Mutating a minibinder against a bacterial DUF86 domain-containing protein

The target was a DUF86 domain-containing protein from bacteria.

Target sequence: MTSRSDMDPIRRLSAAVIASAFDDLDDAKLRLRRLRATSFPDKVRIGNAIEAALYLIHDRDWIGGPDLDLWGSVLEIEIKDIRNTYRARADGVLEAIVRELVRVRDRLPPVTRDRITAVEWDARRLEVAA

Starting binder sequence: MSFDSVLSYKGDPEFRKEVIAVLDRVSEKHPQLKEKFEELLKSMNSESFSEELIEFLRDVEEKEPDVLDELIRILIKYRRKRR

Predicted complex (target, then binder):
Amino acid sequence: MTSRSDMDPIRRLSAAVIASAFDDLDDAKLRLRRLRATSFPDKVRIGNAIEAALYLIHDRDWIGGPDLDLWGSVLEIEIKDIRNTYRARADGVLEAIVRELVRVRDRLPPVTRDRITAVEWDARRLEVAA
Amino acid sequence: MSFDSVLSYKGDPEFRKEVIAVLDRVSEKHPQLKEKFEELLKSMNSESFSEELIEFLRDVEEKEPDVLDELIRILIKYRRKRR
Repeated sequence: MTSRSDMDPIRRLSAAVIASAFDDLDDAKLRLRRLRATSFPDKVRIGNAIEAALYLIHDRDWIGGPDLDLWGSVLEIEIKDIRNTYRARADGVLEAIVRELVRVRDRLPPVTRDRITAVEWDARRLEVAA
Repeated sequence: MSFDSVLSYKGDPEFRKEVIAVLDRVSEKHPQLKEKFEELLKSMNSESFSEELIEFLRDVEEKEPDVLDELIRILIKYRRKRR
């Protein structure tokens, strides 16, 4: 019988918010594959890869911040495992995206070079904070 | 500490438009849901926001459980759209 509500609405929202960070990770893996698919990635692939790196940086900060304590307390789960799992999976993908972007940076217009450098700096900040 | 991060994309006019469209579908039976959502957006930075969000979601679930499903999907959609 499936007629009853399975979960309080705030618990359902909490689970969905946490899951979306892992969905961002899956998307970033896809964009990394597309970035690596050619020696000369076009403007769209470069822009998508930069965007993916920015979302991973944001989610990495979010995973380590106090908001997850609140969302996890709603779910009554051990958020330590979520944090460790996310970090273990996301840091490698982020590092790989940054490496590929840096590899082609000198060929790109100045505005795009600056964006890649800012992403590189932000990614290194996360490594030091870890 | 507050759940306001779930609405951190509140500057996107399409977010409000999508939520209002869903609530409009039930507004003849439950006109108060749209009013409550608009009040919730006004209280975004208040200390009571988290409690108001929880109450709003429970009210939607009680009155129109399918609408709650759509609202959660929209909230998550706009968290990602800022990418």

All structures here were computed, so every effect on binding is a prediction rather than a measurement.

1. The first variant introduced R58N and R80Y into the starting binder, which served as the baseline, and the pair was predicted to be neutral. In helix 3, R58 had formed a salt bridge with target D8 and packed against target P9, whereas the shorter, uncharged asparagine only grazed P9. In helix 4, R80 had made little contact, but tyrosine settled against target Y55 and H58. The new aromatic packing may have offset the lost charge pair, or neither may have mattered much. The baseline was retained.

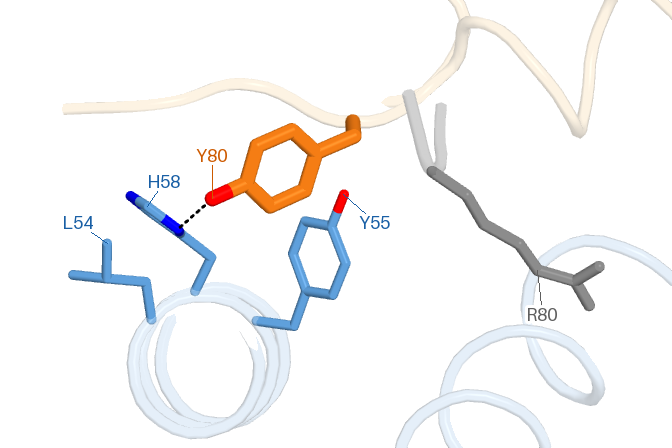
R80Y beside target L54, Y55 and H58, with the old binder overlaid on the new pose, the old side chain in gray, the new one in orange and target residues in blue. Dashes in these pictures mark polar contacts in a single prediction; the text goes by what most predictions agree on, which may be fewer bonds.

2. The single mutation D69Y was also predicted to be neutral. This helix 4 aspartate had paired with target R12, and the tyrosine packed on target P9 instead. The binder shifted, bringing its S50 and I54 against the target's D67, L70 and W71 while its M1 and F3 lost contacts. The salt bridge thus appeared replaceable, at least when other contacts formed. The mutation was not kept.

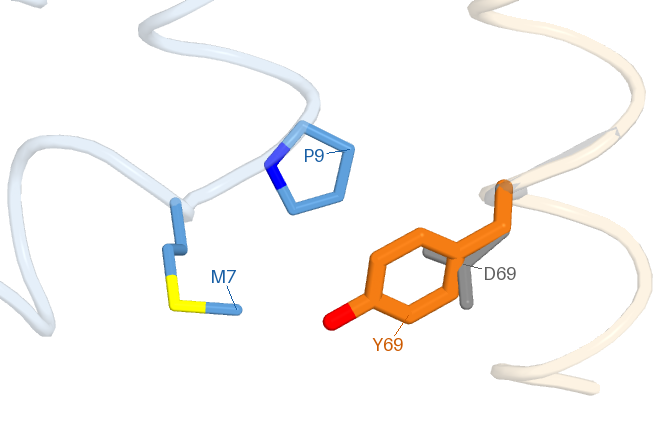
D69Y near target M7 and P9, with the old binder overlaid on the new pose.

3. With I54S and R80E, the binder was expected to be much weaker, and no reliable bound arrangement emerged. I54, in helix 3, had packed on target I10, a nonpolar contact that a small, polar serine would struggle to supply. R80 had lain close to target D24, where a glutamate could be repelled. Either explanation was plausible, but the variant could not distinguish them, and both mutations were discarded.

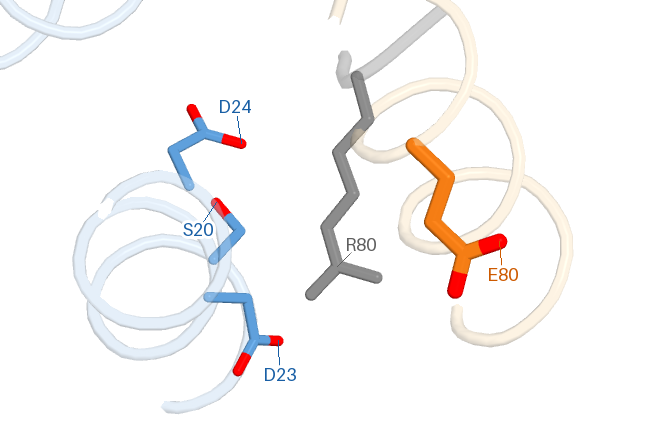
R80E near target S20, D23 and D24, with the variant overlaid on the earlier design's pose.

4. S8G, in a loop near the binder's N-terminus, was predicted to be beneficial. Neither serine nor glycine made a lasting contact with the target, so the effect was presumably indirect. Glycine permits backbone conformations that other residues disfavor, which may have let the binder settle differently. In the shifted pose, binder S50 hydrogen-bonded to target D67 and W71 and binder V6 reached target V17, while M1 and F3 gave up contacts. This variant became the baseline.

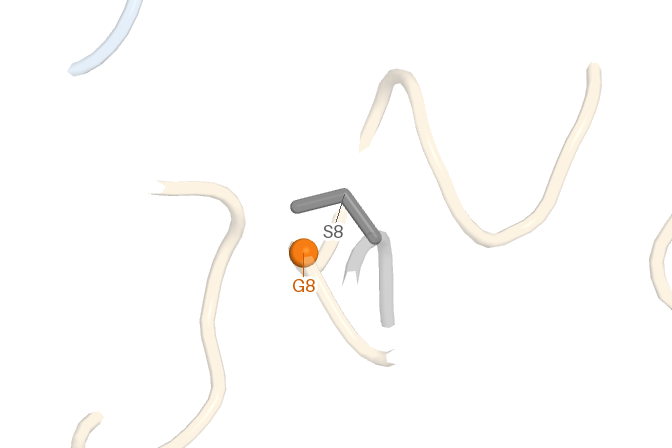
S8G, with the old binder overlaid on the new pose and no target residue near enough to be drawn.

5. Combining Q32E with E61D gave a variant expected to bind about as well as the baseline. Position 32, in helix 2, stayed clear of the target with either side chain. In helix 3, E61 had only brushed target I10, and the shorter aspartate packed on target P9. The pose moved, so that binder S5 and V6 gained hydrogen bonds to the target while binder S50 lost its hold on target W71. These exchanges apparently balanced, and neither mutation was adopted.

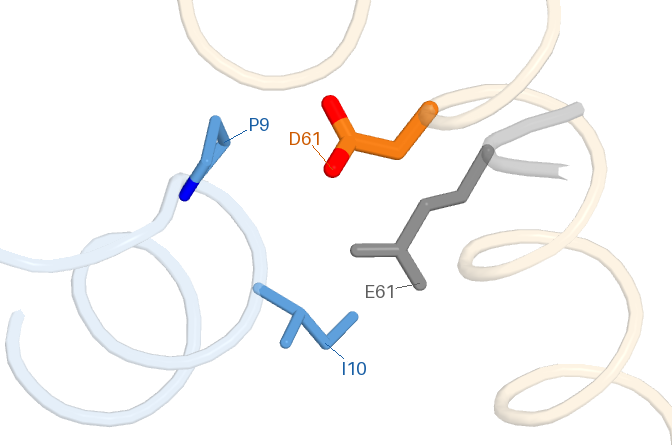
E61D beside target P9 and I10.

6. D69K together with R82I was predicted to be deleterious. Lysine at 69 lost the salt bridge to target R12 and found no steady partner. In the C-terminal loop, isoleucine at 82 extended the arginine's contact with target Y55 to L54 and H58 as well, and the binder took up a different pose. Because D69Y had broken the same salt bridge without penalty, its loss alone seemed an insufficient explanation. A positive charge near R12 may have been unfavorable, although the isoleucine could not be excused. The baseline stood.

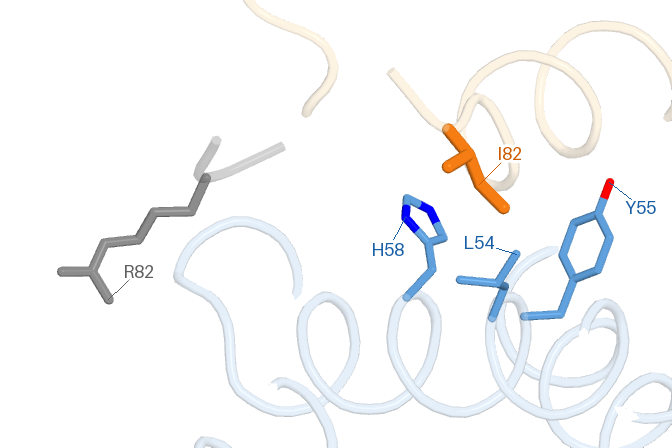
R82I against target L54, Y55 and H58, with the old binder overlaid on the new pose.

7. The conservative mutations R58K and R82K had a neutral predicted effect. In this baseline R58 packed on target I10 and R82 on target Y55. Lysine preserved the charge at both positions, but hardly reached I10 from 58 and made no consistent contact from 82. Binder V6 also left target V17. These contacts seemed to contribute little in this pose, and the arginines were kept.

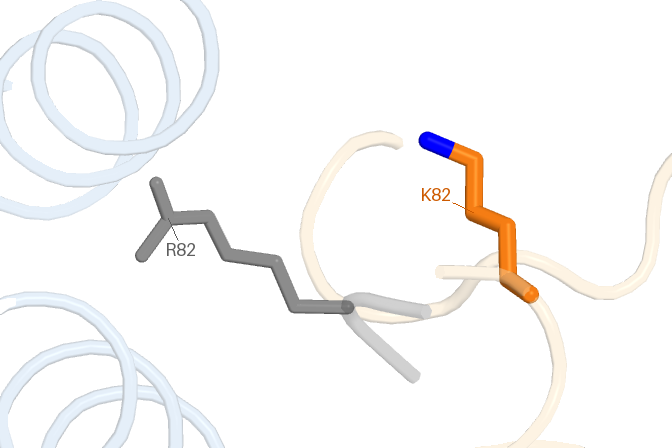
R82K, with the old binder overlaid on the new pose and no target residue within drawing range.

8. The variant carrying S50F and L68F was expected to be a much stronger binder. At position 50 in helix 3, the serine's hydrogen bonds to target D67 and W71 gave way to a phenyl ring packed on target L70, W71 and V74. At position 68 in helix 4, phenylalanine contacted target P9 and I10, as leucine had. The pose adjusted, bringing binder I54 onto I10, E61 onto P9 and I76 onto V17, at the cost of some other packing. Both target patches are largely nonpolar, so covering them with broad rings probably buried more hydrophobic surface, though the share due to each mutation was unknown. Both entered the baseline.

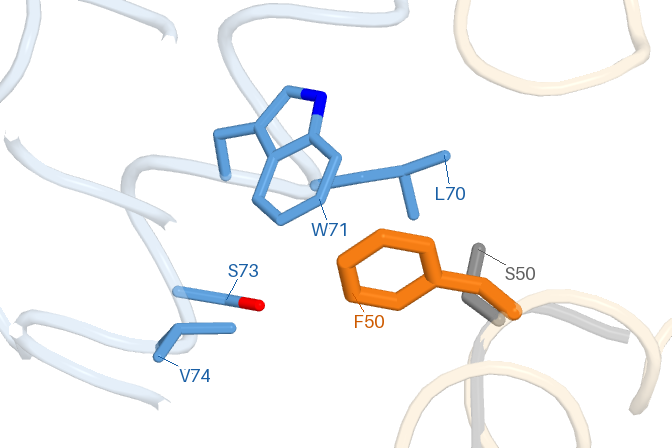
S50F among target L70, W71, S73 and V74, with the old binder overlaid on the new pose.

9. A strongly deleterious effect was predicted for F68Q with R79K. Glutamine at 68 hydrogen-bonded to the backbone of target P9 and touched target L13, but no longer packed on I10. Lysine at 79, in helix 4, kept the arginine's salt bridges to target D24 and D59 and its hydrogen bond to S20, while losing the packing on A21 and a backbone hydrogen bond with H58. The binder also shifted, and its F50 slid from target L70 and W71 to I10. A polar amide was probably a poor substitute for the ring at 68, but the lysine may have contributed too. The variant was set aside.

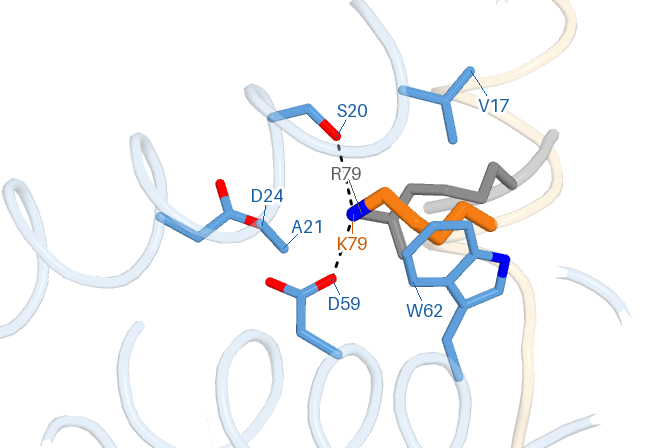
R79K among target V17, S20, A21, D24, D59 and W62.

10. V6L and I54F yielded what was expected to be a far weaker binder, for which no dependable pose was found. V6, in the N-terminal loop, had rested on target W71, and I54 on target I10. Both replacements were hydrophobic but larger, so crowding was a possible cause. Position 54 had now been changed in two strongly deleterious variants, once to a smaller residue and once to a larger one. This suggested a need for a close fit, although neither mutation had been tried alone. The baseline was unchanged.

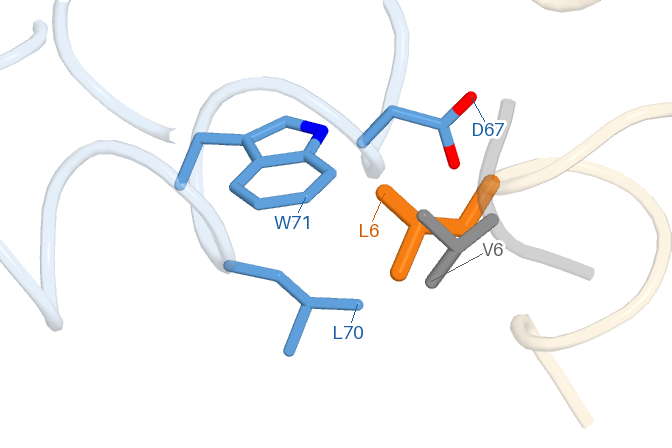
V6L near target D67, L70 and W71.

11. Pairing R58A with F68L was predicted to be highly deleterious. Alanine at 58 lost the salt bridge to target D8 and the packing on target I10, while leucine at 68 held target P9 but not I10. The binder shifted, its F50 again left target L70 and W71, and its R79 lost the salt bridge to target D24. Trimming the side chains around I10 thus seemed to disturb distant parts of the interface. Neither mutation was carried forward.

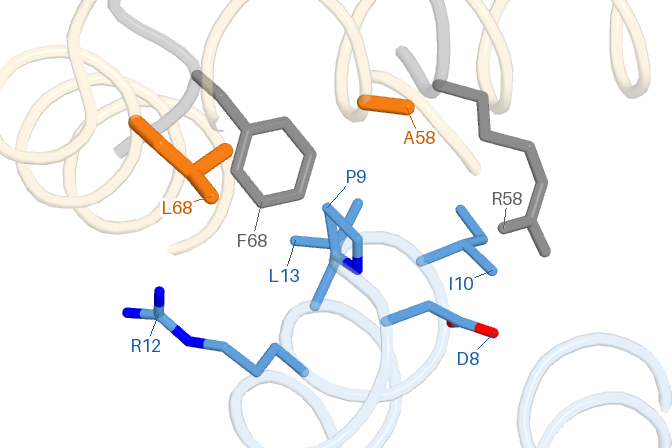
F68L and R58A beside target D8, P9, I10, R12 and L13.

12. When R58A was combined with V6W, the prediction was neutral. Tryptophan at 6 kept the valine's contact with target W71 and added packing and a hydrogen bond to target D67. Alanine at 58 again gave up the salt bridge to target D8, but this time remained against I10. Unless the tryptophan masked a loss, that salt bridge was dispensable, which pointed to F68L as the likelier problem in variant 11. The tolerance of so large a residue at 6 likewise cast suspicion on I54F in variant 10. The baseline was retained.

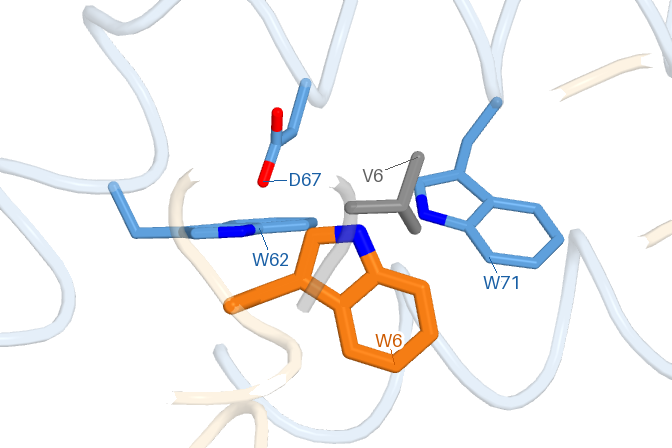
V6W near target W62, D67 and W71, with the old binder overlaid on the new pose.

13. I72T and R82L were together predicted to be beneficial. Threonine at 72, in helix 4, packed on target L13 as isoleucine had, and binder F68 now reached L13 too. Leucine at 82 lost the arginine's salt bridge to target E51 but kept its packing on L54, Y55 and H58. Binder D69 also lost its salt bridge to target R12, and binder K81 a backbone hydrogen bond with target H58. Leucine may have suited its largely nonpolar patch, and the smaller threonine may have made room for F68, but the contacts did not settle which mattered. This variant became the baseline.

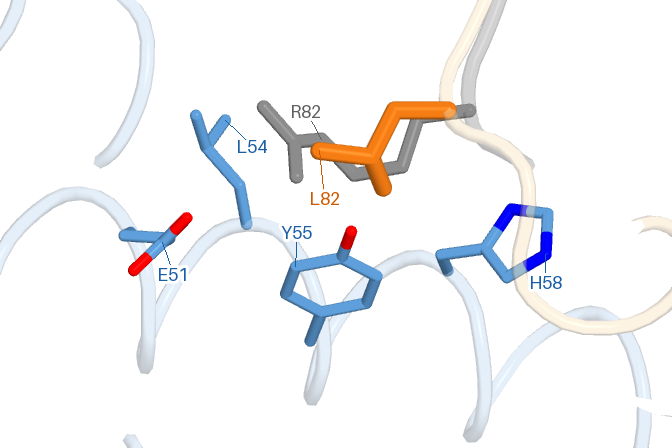
R82L beside target E51, L54, Y55 and H58.

14. Shortening two side chains through E61D and I76V was predicted to be neutral. Aspartate at 61 still packed on target P9, and valine at 76, in helix 4, still covered target A16 and V17. Elsewhere, binder R80 gained a contact with target S20 and binder F68 lost its contact with target L13. Each mutation preserved the chemistry and partners of its position, which probably explained the tolerance. Neither was adopted.

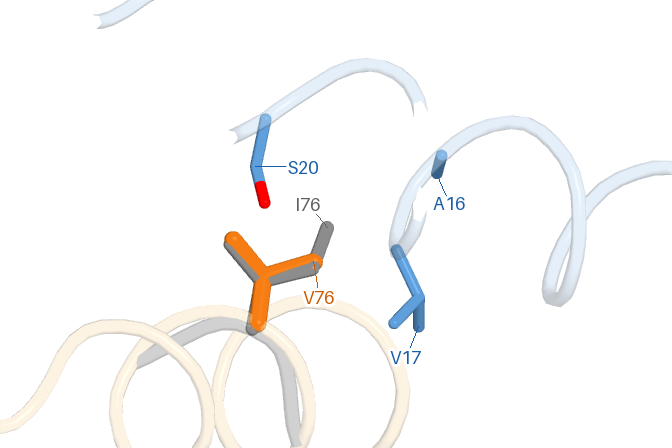
I76V against target A16, V17 and S20.

15. With F68L and L82V, the result was expected to be a much weaker binder. Phenylalanine at 68 had spanned target P9, I10 and L13, whereas leucine reached only P9. Valine at 82 fell short of target L54 and Y55 and scarcely met H58. Binder T72 also left L13, and new packing by binder M1 and L75 evidently did not compensate. Both mutations reduced nonpolar coverage, so either could have contributed, but every variant that removed F68 had now been predicted to suffer badly. The baseline stood.

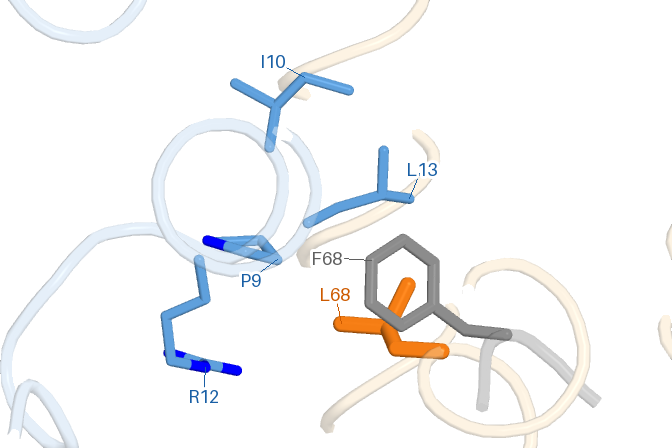
F68L beside target P9, I10, R12 and L13.

16. On its own, L75D was predicted to be strongly deleterious. This helix 4 leucine had packed on target L13, and aspartate made only glancing contact with L13 and V17. One helical turn away, binder R79 lost its hydrogen bonds with target S20 and H58 and its salt bridge to D24. A carboxylate is costly to bury among nonpolar side chains, and it probably unsettled the neighboring polar network as well. The mutation was rejected.

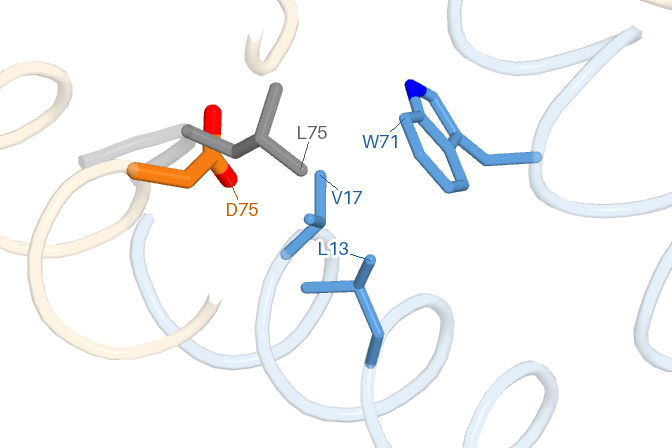
L75D near target L13, V17 and W71.

The best design was variant 13, which carried S8G, S50F, L68F, I72T and R82L. It had a confidently modeled interface and was expected to be a much stronger binder than the starting design.

Final binder sequence: MSFDSVLGYKGDPEFRKEVIAVLDRVSEKHPQLKEKFEELLKSMNSESFFEELIEFLRDVEEKEPDVFDELTRILIKYRRKLR

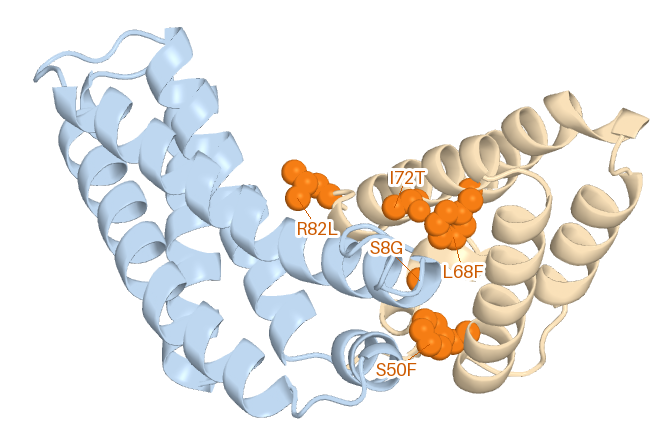
The whole final complex, with the target in pale blue, the binder in pale orange and side chains that differ from the start as orange spheres.

Overall, the predictions favored a binder that covered the target's nonpolar patches with well-fitted hydrophobic side chains. These were phenylalanine at 50 on target L70, W71 and V74, phenylalanine at 68 on P9, I10 and L13, isoleucine at 54 on I10, and leucine at 75 on L13. Isoleucine or valine at 76 served for target A16 and V17, and leucine at 82 for L54, Y55 and H58. The best design also had threonine at 72 against target L13, a glycine at 8 that helped without touching the target, and arginine at 79 engaging target S20, D24 and D59. Salt bridges from binder positions 58, 69 and 82 appeared expendable.

The clearest change to avoid was an acidic residue at 75. On the evidence of paired mutations, the predictions also argued against a smaller or polar residue at 68 and against serine or phenylalanine at 54. Lysine at 69 or 79, glutamate at 80 and valine at 82 remained suspect, although none was tested alone.